Q: How does this 74-residue minibinder sit on its target, a serine aminopeptidase S33 domain-containing protein from Pentapetalae?

Starting design: PEKTYVYTVEDPEKDVFILFPIEGMSDFALKLSRTIAEQFLTPEEVEVVMDAMRNGKPGDIYYLGALKVVVREL

Target: MALPPQNPPVQRHRVIIPNKHGEKLVGTLHESGTRDIVILCHGFRCTKDTNLILNLAVALENAKISSFRFDFSGNGESEGLFQFGNYWTEVDDLHAVAQHFHESNRVISAIVGHSKGGGVVLLYASKYSDIKTVVNLSGRYDMKAGIEEHLGKDYLERIRRDGFIDVKKRRSGNLS

The predicted pose of the binder on its target:
């Protein structure tokens, strides 16, 4: 090898999953020894191939945890229209991915989201109960509509400023 | 109904990271959380986060330099 790669992947597979609208969602499955799969959800205007998502996938490979990174509809290699103000489209995409793996007799042990993807996994967990481990990697970037309807319009900004959000009593967007 | 703890990692000079462990922090959940935290935090900061996950109760706050980890019940 010309470069000293950190750890070559055990096995990586391209997987294509139709969402509820028939749009093809494209992802890469990292088979790292576990039957369980961790799903990685990218952020706003990102793809499954951003450095953050790739670094997570490699770290999980090294920890012998299988993972799936995919492009939300309208992003990267996936079909569909990019949407900047509605998280529920991405929640539906994630649900289609989850159902695909459930139908393939795979267990989804966690969903992990960064930035906008963090909002998506939180909304998913508020709507569905099939996946019990949810990891939100919040960034400095503001989140847009969708999650604001459930957690408040300033959800991400409040987390950045206050270091928390009380789910059972959300502050309205009237806070400065 | 299962309890969910919200862990907020607060650093005004860095991205804020929030981990949502499930109740009954399994060995898998801890391994996953460490693997992820190592991508963003120093080894010393990772151990603070792991201590908060293992031992934290709602209302606890852990500090290391600018890092602030706040344990919340969802």
């Amino acid at each position: 090898m010309a470069l000293p790669p950190q750890n070559p992947p055990v096995q990586r597979h391209r997987v294509i999953i139709p969402n509820k609208h028939g749009e093809k969602l494209v992802g890469t499955l990292h088979e790292s020894g576990t039957r369980d799969i961790v799903i990685l959800c990218h952020g706003f205007r990102c793809t499954k191939d951003t450095n953050l998502i790739l670094n997570l996938a490699v770290a999980l490979e090294n920890a012998k945890i299988s993972s799936f990174r995919f492009d939300f509809s309208g992003n990267g290699e996936s079909e569909g229209l990019f949407q900047f103000g509605n998280y529920w489209t991405e929640v539906d995409d994630l649900h289609a991915v989850a159902q695909h793996f459930h139908e393939s007799n795979r267990v989804i042990s966690a969903i992990v989201g960064h930035s906008k993807g963090g909002g998506v996994v939180l909304l998913y967990a508020s709507k569905y109960s099939d996946i019990k481990t949810v990891v939100n990697l919040s960034g400095r970037y503001d989140m847009k509509a969708g999650i604001e309807e459930h957690l408040g319009k300033d959800y991400l900004e409040r987390i950045r400023r206050d270091g928390f959000i009380d789910v059972k009593k959300r502050r309205s967007g009237n806070l400065s | 109904p299962e309890k969910t703890y919200v862990y907020t990692v607060e650093d005004p000079e860095k991205d804020v990271f929030i981990l949502f462990p499930i109740e009954g922090m399994s060995d898998f959940a801890l391994k996953l959380s460490r693997t992820i935290a190592e991508q963003f935090l120093t080894p010393e900061e990772v151990e603070v986060v792991m201590d908060a996950m293992r031992n934290g109760k709602p209302g606890d706050i852990y500090y290391l330099g600018a890092l602030k980890v706040v344990v919340r019940e969802l």

A: Its first helix lays Phe28, Leu32, Thr35, Ile36 and Phe40 against a largely hydrophobic target surface including Val38, Leu52, Leu60, Ile65 and Val135. On its second strand, Asp15 forms a salt bridge with target Arg140. All structures and binding changes here are predicted, not measured.

Q: On that strand, Ile22 grazes target Thr133 and Glu23 has no lasting contact. After p.Ile22Leu and p.Glu23Gln, does the binder bind more or less avidly?

A: More avidly, by prediction, making this the incumbent, the best design so far and the base for further substitutions. The pose shifts, Leu22 brushes target Lys132 and Val134, and Gln23 rests against Lys132. Either substitution could be responsible.

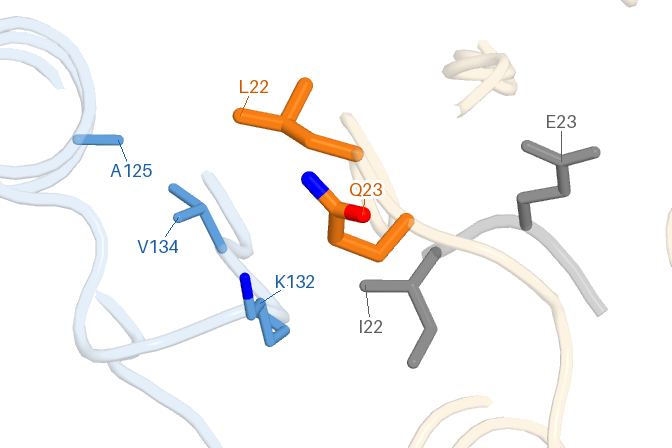
Substitutions p.Ile22Leu and p.Glu23Gln, old side chains gray and new orange, with target Ala125, Lys132 and Val134 in blue. Here and below, any dashes link polar atoms that lie close in one sampled model; the description keeps to bonds found in a majority of the models.

Q: In the helix, Lys31 contacts target Ile65 and hydrogen-bonds to Ala63's backbone, while Phe40 meets target Leu52. Is binding diminished with p.Lys31Met and p.Phe40Ile?

A: Yes, greatly, in the prediction. Met31 keeps only target Ile65, and Ile40 meets target Leu137 instead. Losing the hydrogen bond, the aromatic bulk or both may explain it.

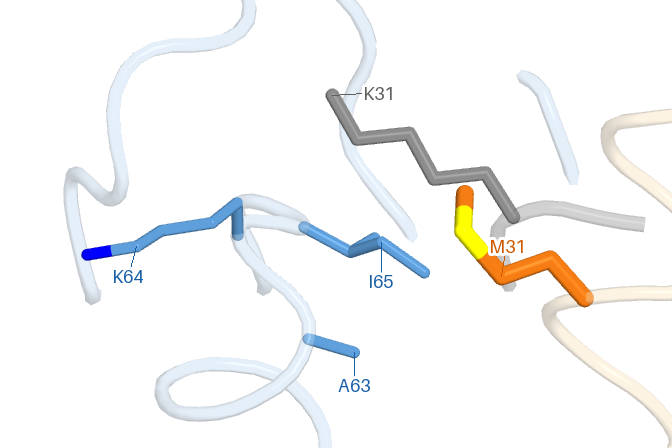
Substitution p.Lys31Met beside target Ala63, Lys64 and Ile65.

Q: Strand residues Leu22 and Gln23 both touch target Lys132. Would p.Leu22Ile with p.Gln23Pro hurt how the binder sticks?

A: Yes, it's predicted to hurt. Pro23 retains that contact and binder Pro21 gains target Val134, but Ile22 has no stable partner. Branching near the backbone or proline's rigidity may suit this stretch poorly.

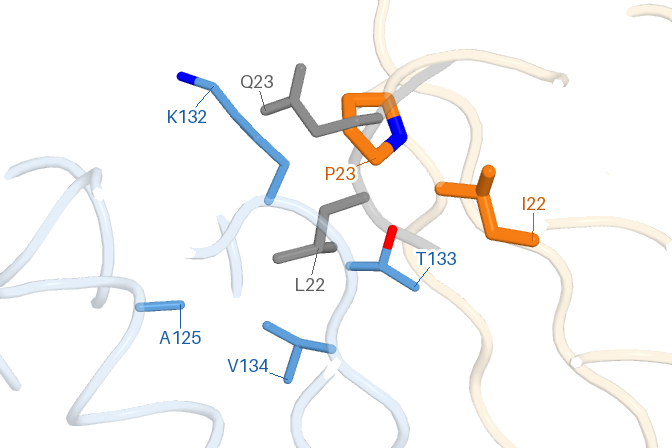
Substitutions p.Gln23Pro and p.Leu22Ile near target Ala125, Lys132, Thr133 and Val134.

Q: Helix residue Leu32 lightly touches target Val38, Leu60 and Ile65, and Gln39 lies against target Leu56 and Ala59. Would binding be better or worse after p.Leu32Ser and p.Gln39Arg?

A: Far worse, as modelled, despite new strand contacts. Arg39 keeps the same partners and Ser32 still skims the patch. A small polar residue probably suits that greasy surface badly, though arginine may contribute.

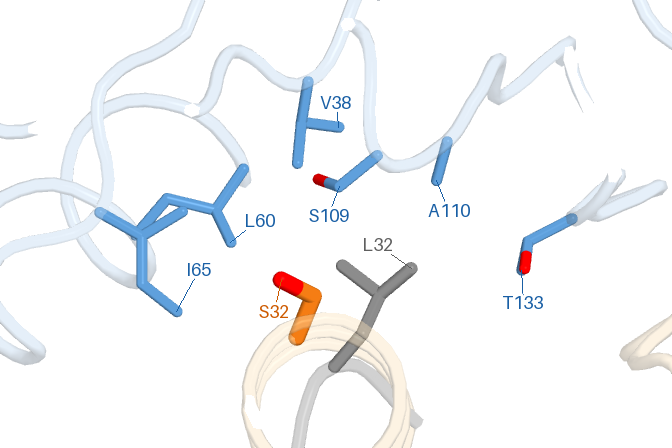
Substitution p.Leu32Ser among target Val38, Leu60, Ile65 and Ser109.

Q: Pro12, in a binder loop, has no regular partner. After p.Pro12Val, is binding more or less avid?

A: Less avid, the prediction suggests, although Val12 reaches target Arg140. The contacts don't explain this; perhaps proline's stiffness helps shape the loop.

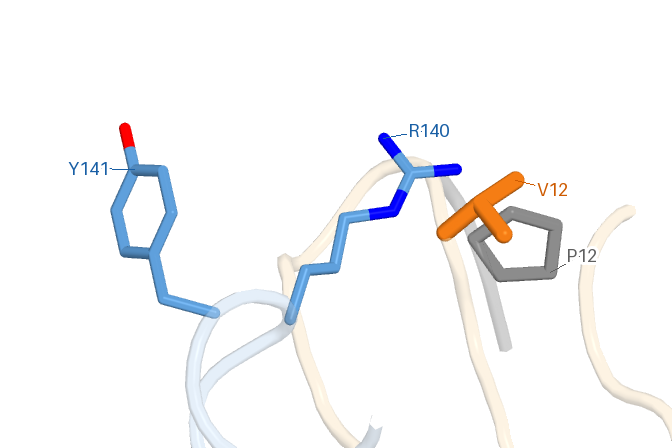
Substitution p.Pro12Val near target Arg140 and Tyr141.

Q: Strand residue Phe17 lies against target Ser138, their backbones hydrogen-bonded, and loop residue Glu73 grazes target Arg160. Is binding diminished with p.Phe17Ser and p.Glu73Asp?

A: Yes, predicted binding is diminished. Ser17 keeps the backbone bond without the packing, and Asp73 has no lasting contact. The missing ring is a plausible cause, but this step doesn't isolate it.

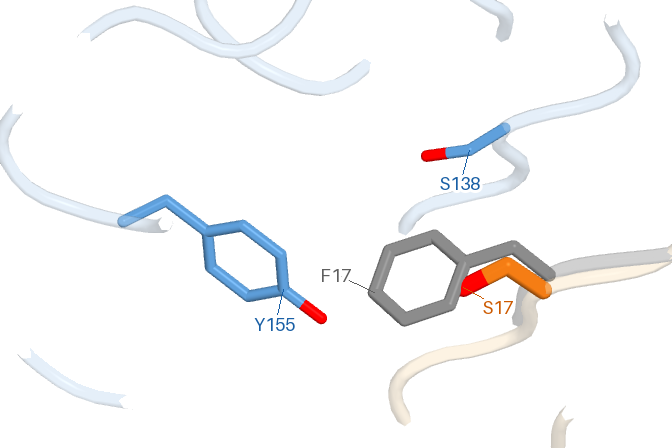
Substitution p.Phe17Ser with target Ser138 and Tyr155.

Q: Strand residue Leu19 nestles against target Leu122 and pairs backbones with target Asn136. Would p.Leu19Glu hurt?

A: Yes, it's expected to. Glu19 keeps the pairing and adds hydrogen bonds to target Asn136 and Tyr155, but loses Leu122. Those bonds probably cannot repay the lost hydrophobic packing and the cost of partly burying a charge.

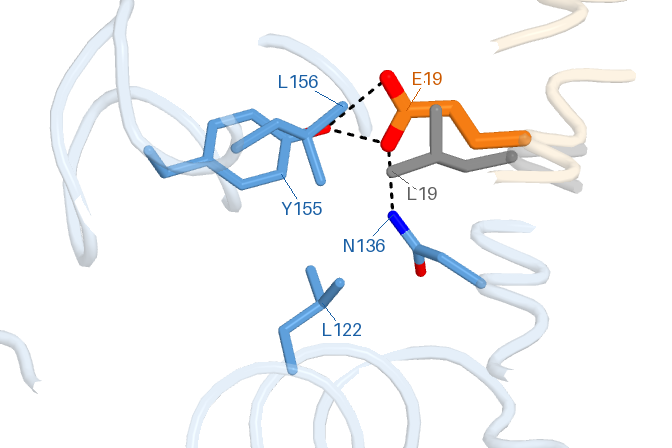
Substitution p.Leu19Glu among target Leu122, Asn136, Tyr155 and Leu156.

Q: The incumbent's Asp15 only skims target Gly139 and Tyr141, while helix residue Phe28 rests on target Ile65 and Ser109. Better or worse after p.Asp15Ser and p.Phe28His?

A: Much worse, by prediction. Ser15 brushes target Ser138; His28 keeps target Ile65 and hydrogen-bonds to Ser109. A more polar ring may cover this patch less well, though the serine could also matter.

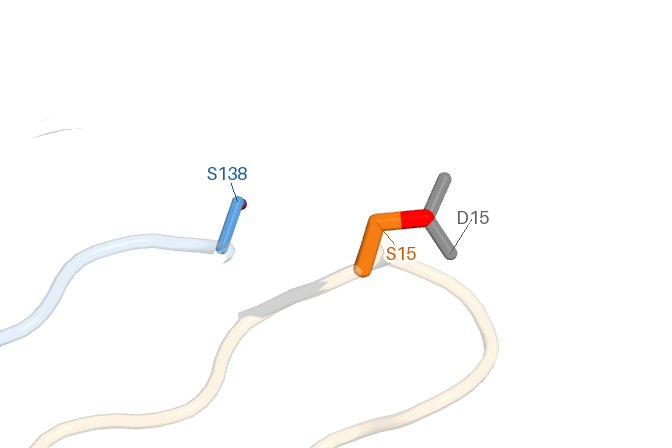
Substitution p.Asp15Ser beside target Ser138.

Q: The binder's terminal Leu74 leans on target Leu156. After p.Leu74Gln, does it bind more or less avidly?

A: Less avidly, as computed. Gln74 finds no stable partner, suggesting that the hydrophobic contact is useful even at the chain's end.

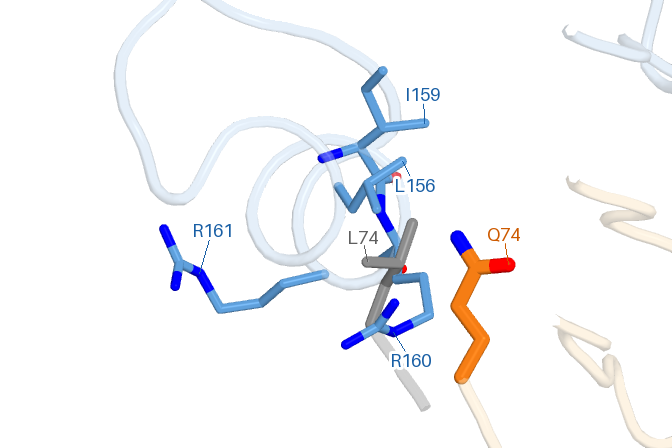
Substitution p.Leu74Gln near target Leu156, Ile159, Arg160 and Arg161.

Q: Binder Leu19 holds target Leu122 and Asn136, and binder Phe28 covers target Ile65 and Ser109. Is binding diminished with p.Leu19Ile and p.Phe28Gln?

A: Yes, a large drop is predicted. Ile19 loses the backbone pairing and merely grazes target Val134, while Gln28 trades its packing for a hydrogen bond to target Asp36. Loosening strand and helix together may explain the size of the drop.

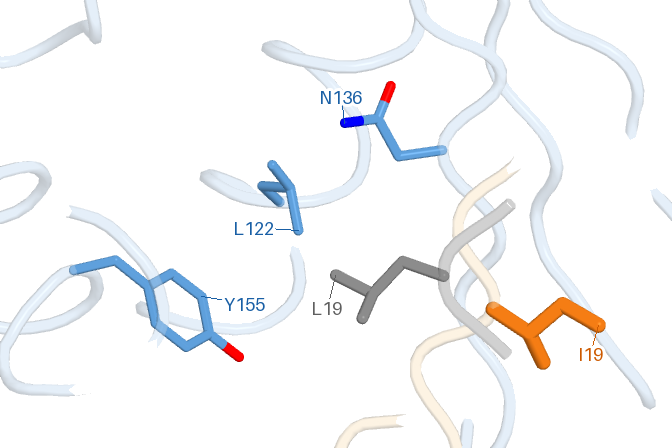
Substitution p.Leu19Ile with target Leu122, Asn136 and Tyr155.

Q: Asp11, on the binder's first strand, has no persistent contact, and Gln23 rests on target Lys132. Would p.Asp11His and p.Gln23Glu hurt?

A: No, they're predicted to help greatly, and this becomes the incumbent. His11 brushes target Tyr141 and the restored Glu23 stays on Lys132. Binder Leu22 gains a backbone bond to that lysine, and Phe28 reaches target Val38. Glutamate may complement the lysine's charge, but the starting design has it too, and neither substitution can be credited alone.

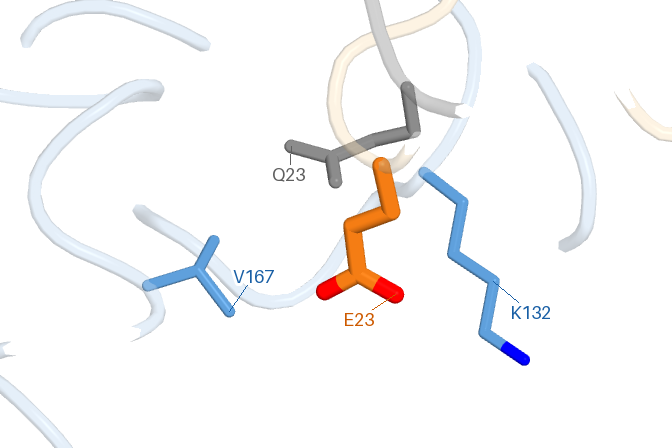
Substitution p.Gln23Glu with target Lys132 and Val167.

Q: Binder Leu19 now only skims target Thr133 through Val135, while Leu22 sits against target Lys132 and Val134. Better or worse after p.Leu19Glu and p.Leu22Ile?

A: Worse, in the prediction. The strand resettles, with Glu19 hydrogen-bonding to target Asn136 and Ile22 losing the backbone bond to target Lys132. As before, a charge at position 19 may be costly, as may looser contact at 22.

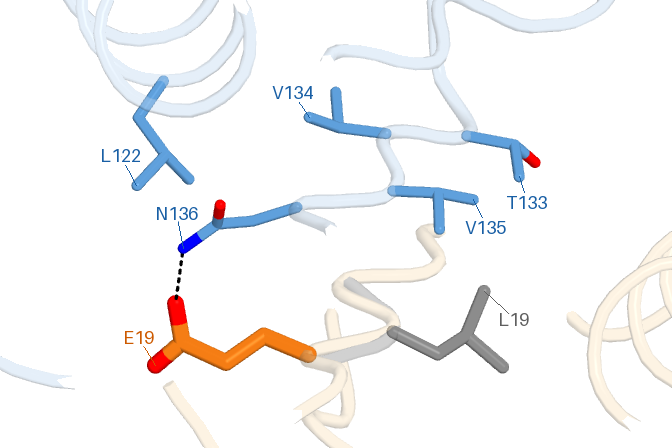
Substitution p.Leu19Glu alongside target Leu122 and Thr133 through Asn136.

Q: Strand residue Pro21 makes glancing contact with target Lys132 and Thr133. After p.Pro21Ile, is binding more or less avid?

A: More avid, as modelled, giving a new incumbent. Ile21 lies against target Val134 and Leu156 and forms a backbone bond with Val134. The strand shifts: Phe17 replaces Val16 in pairing with target Ser138, Ile18 meets target Leu137, and Leu19 regains target Leu122. Isoleucine has the backbone NH that proline lacks, which probably helps the strands pair.

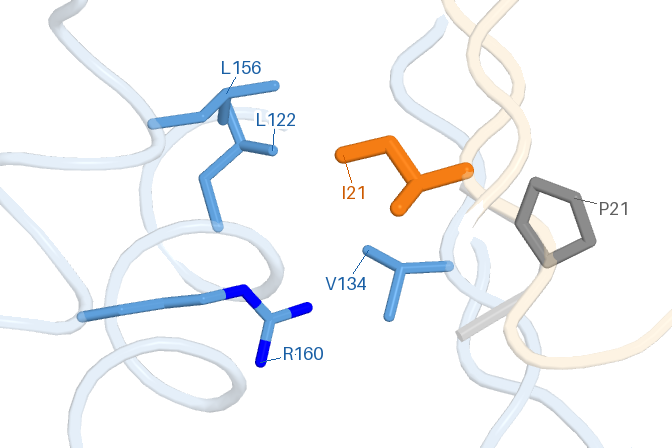
Substitution p.Pro21Ile among target Leu122, Val134, Leu156 and Arg160.

Q: Neighbouring Leu22 now rests on target Thr133. Is binding diminished in the p.Leu22Tyr variant?

A: No, it's predicted to be about the same, so the incumbent stays. Tyr22 keeps that partner, while contacts elsewhere are gained and lost. The larger ring seems tolerated without adding anything.

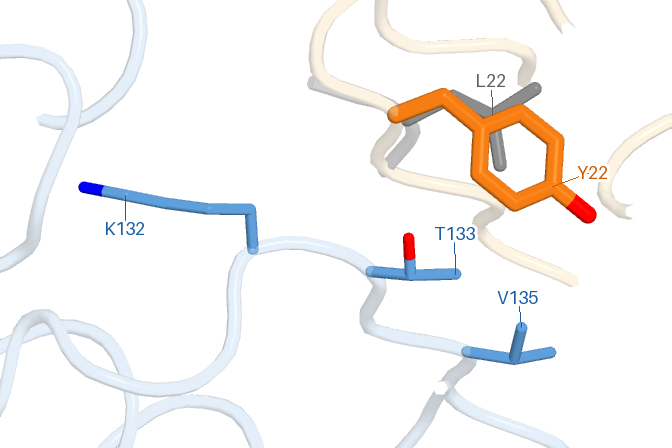
Substitution p.Leu22Tyr beside target Lys132, Thr133 and Val135.

Q: Strand residue Ile18 touches target Leu137. Would p.Ile18Asp hurt?

A: Yes, it's predicted to. Asp18 hydrogen-bonds to target Asn136 but gives up Leu137, and the binder also loses its pairing with target Ser138 and its packing against Leu122. Polar bonds again seem a poor exchange for hydrophobic contact.

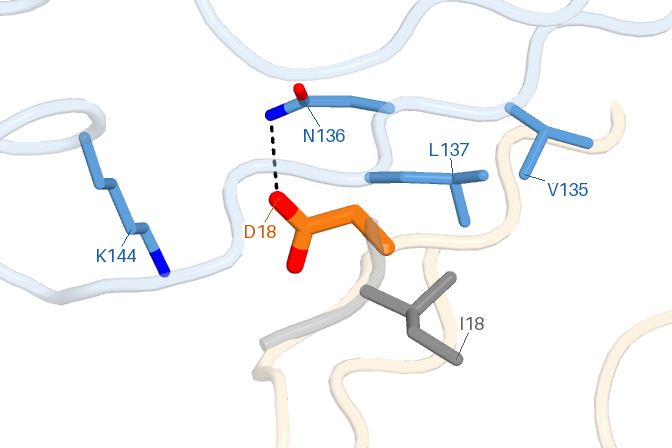
Substitution p.Ile18Asp near target Val135, Asn136, Leu137 and Lys144.

Q: Which design comes out best overall?

A: The one carrying p.Asp11His, p.Pro21Ile and p.Ile22Leu, with Glu23 restored. It is predicted to bind far better than the start, through a confidently modelled interface.

Final design: PEKTYVYTVEHPEKDVFILFILEGMSDFALKLSRTIAEQFLTPEEVEVVMDAMRNGKPGDIYYLGALKVVVREL

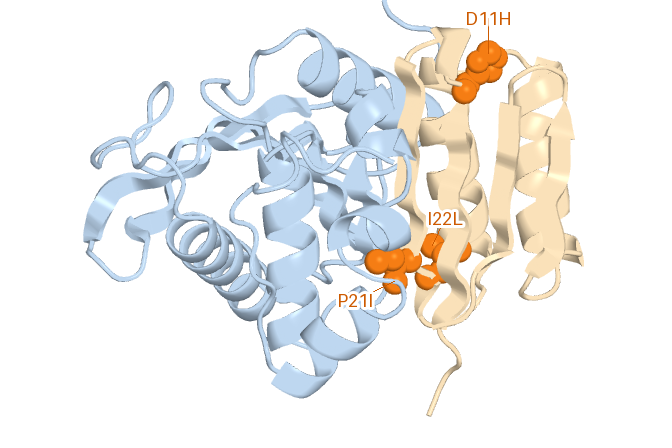
The whole final complex, target pale blue and binder pale orange, with side chains that differ from the start as orange spheres.

Q: So what does this target want from a binder?

A: The predictions favor a strand and a helix working together. The strand pairs its backbone at binder positions 17, 19, 21 and 23 with target Ser138, Asn136, Val134 and Lys132. It does best with hydrophobic side chains from 17 through 22, the last accepting leucine or tyrosine, followed by glutamate. The helix offers bulky nonpolar Phe28, Leu32, Ile36 and Phe40, plus Lys31 to reach the backbone of target Ala63, although its substitutions come only in pairs, leaving individual roles uncertain. Binder Leu74 covers target Leu156, and loop residue Pro12 is worth keeping.

The predictions disfavor proline within the pairing strand, and polar or charged replacements for the hydrophobic anchors, even when they add hydrogen bonds.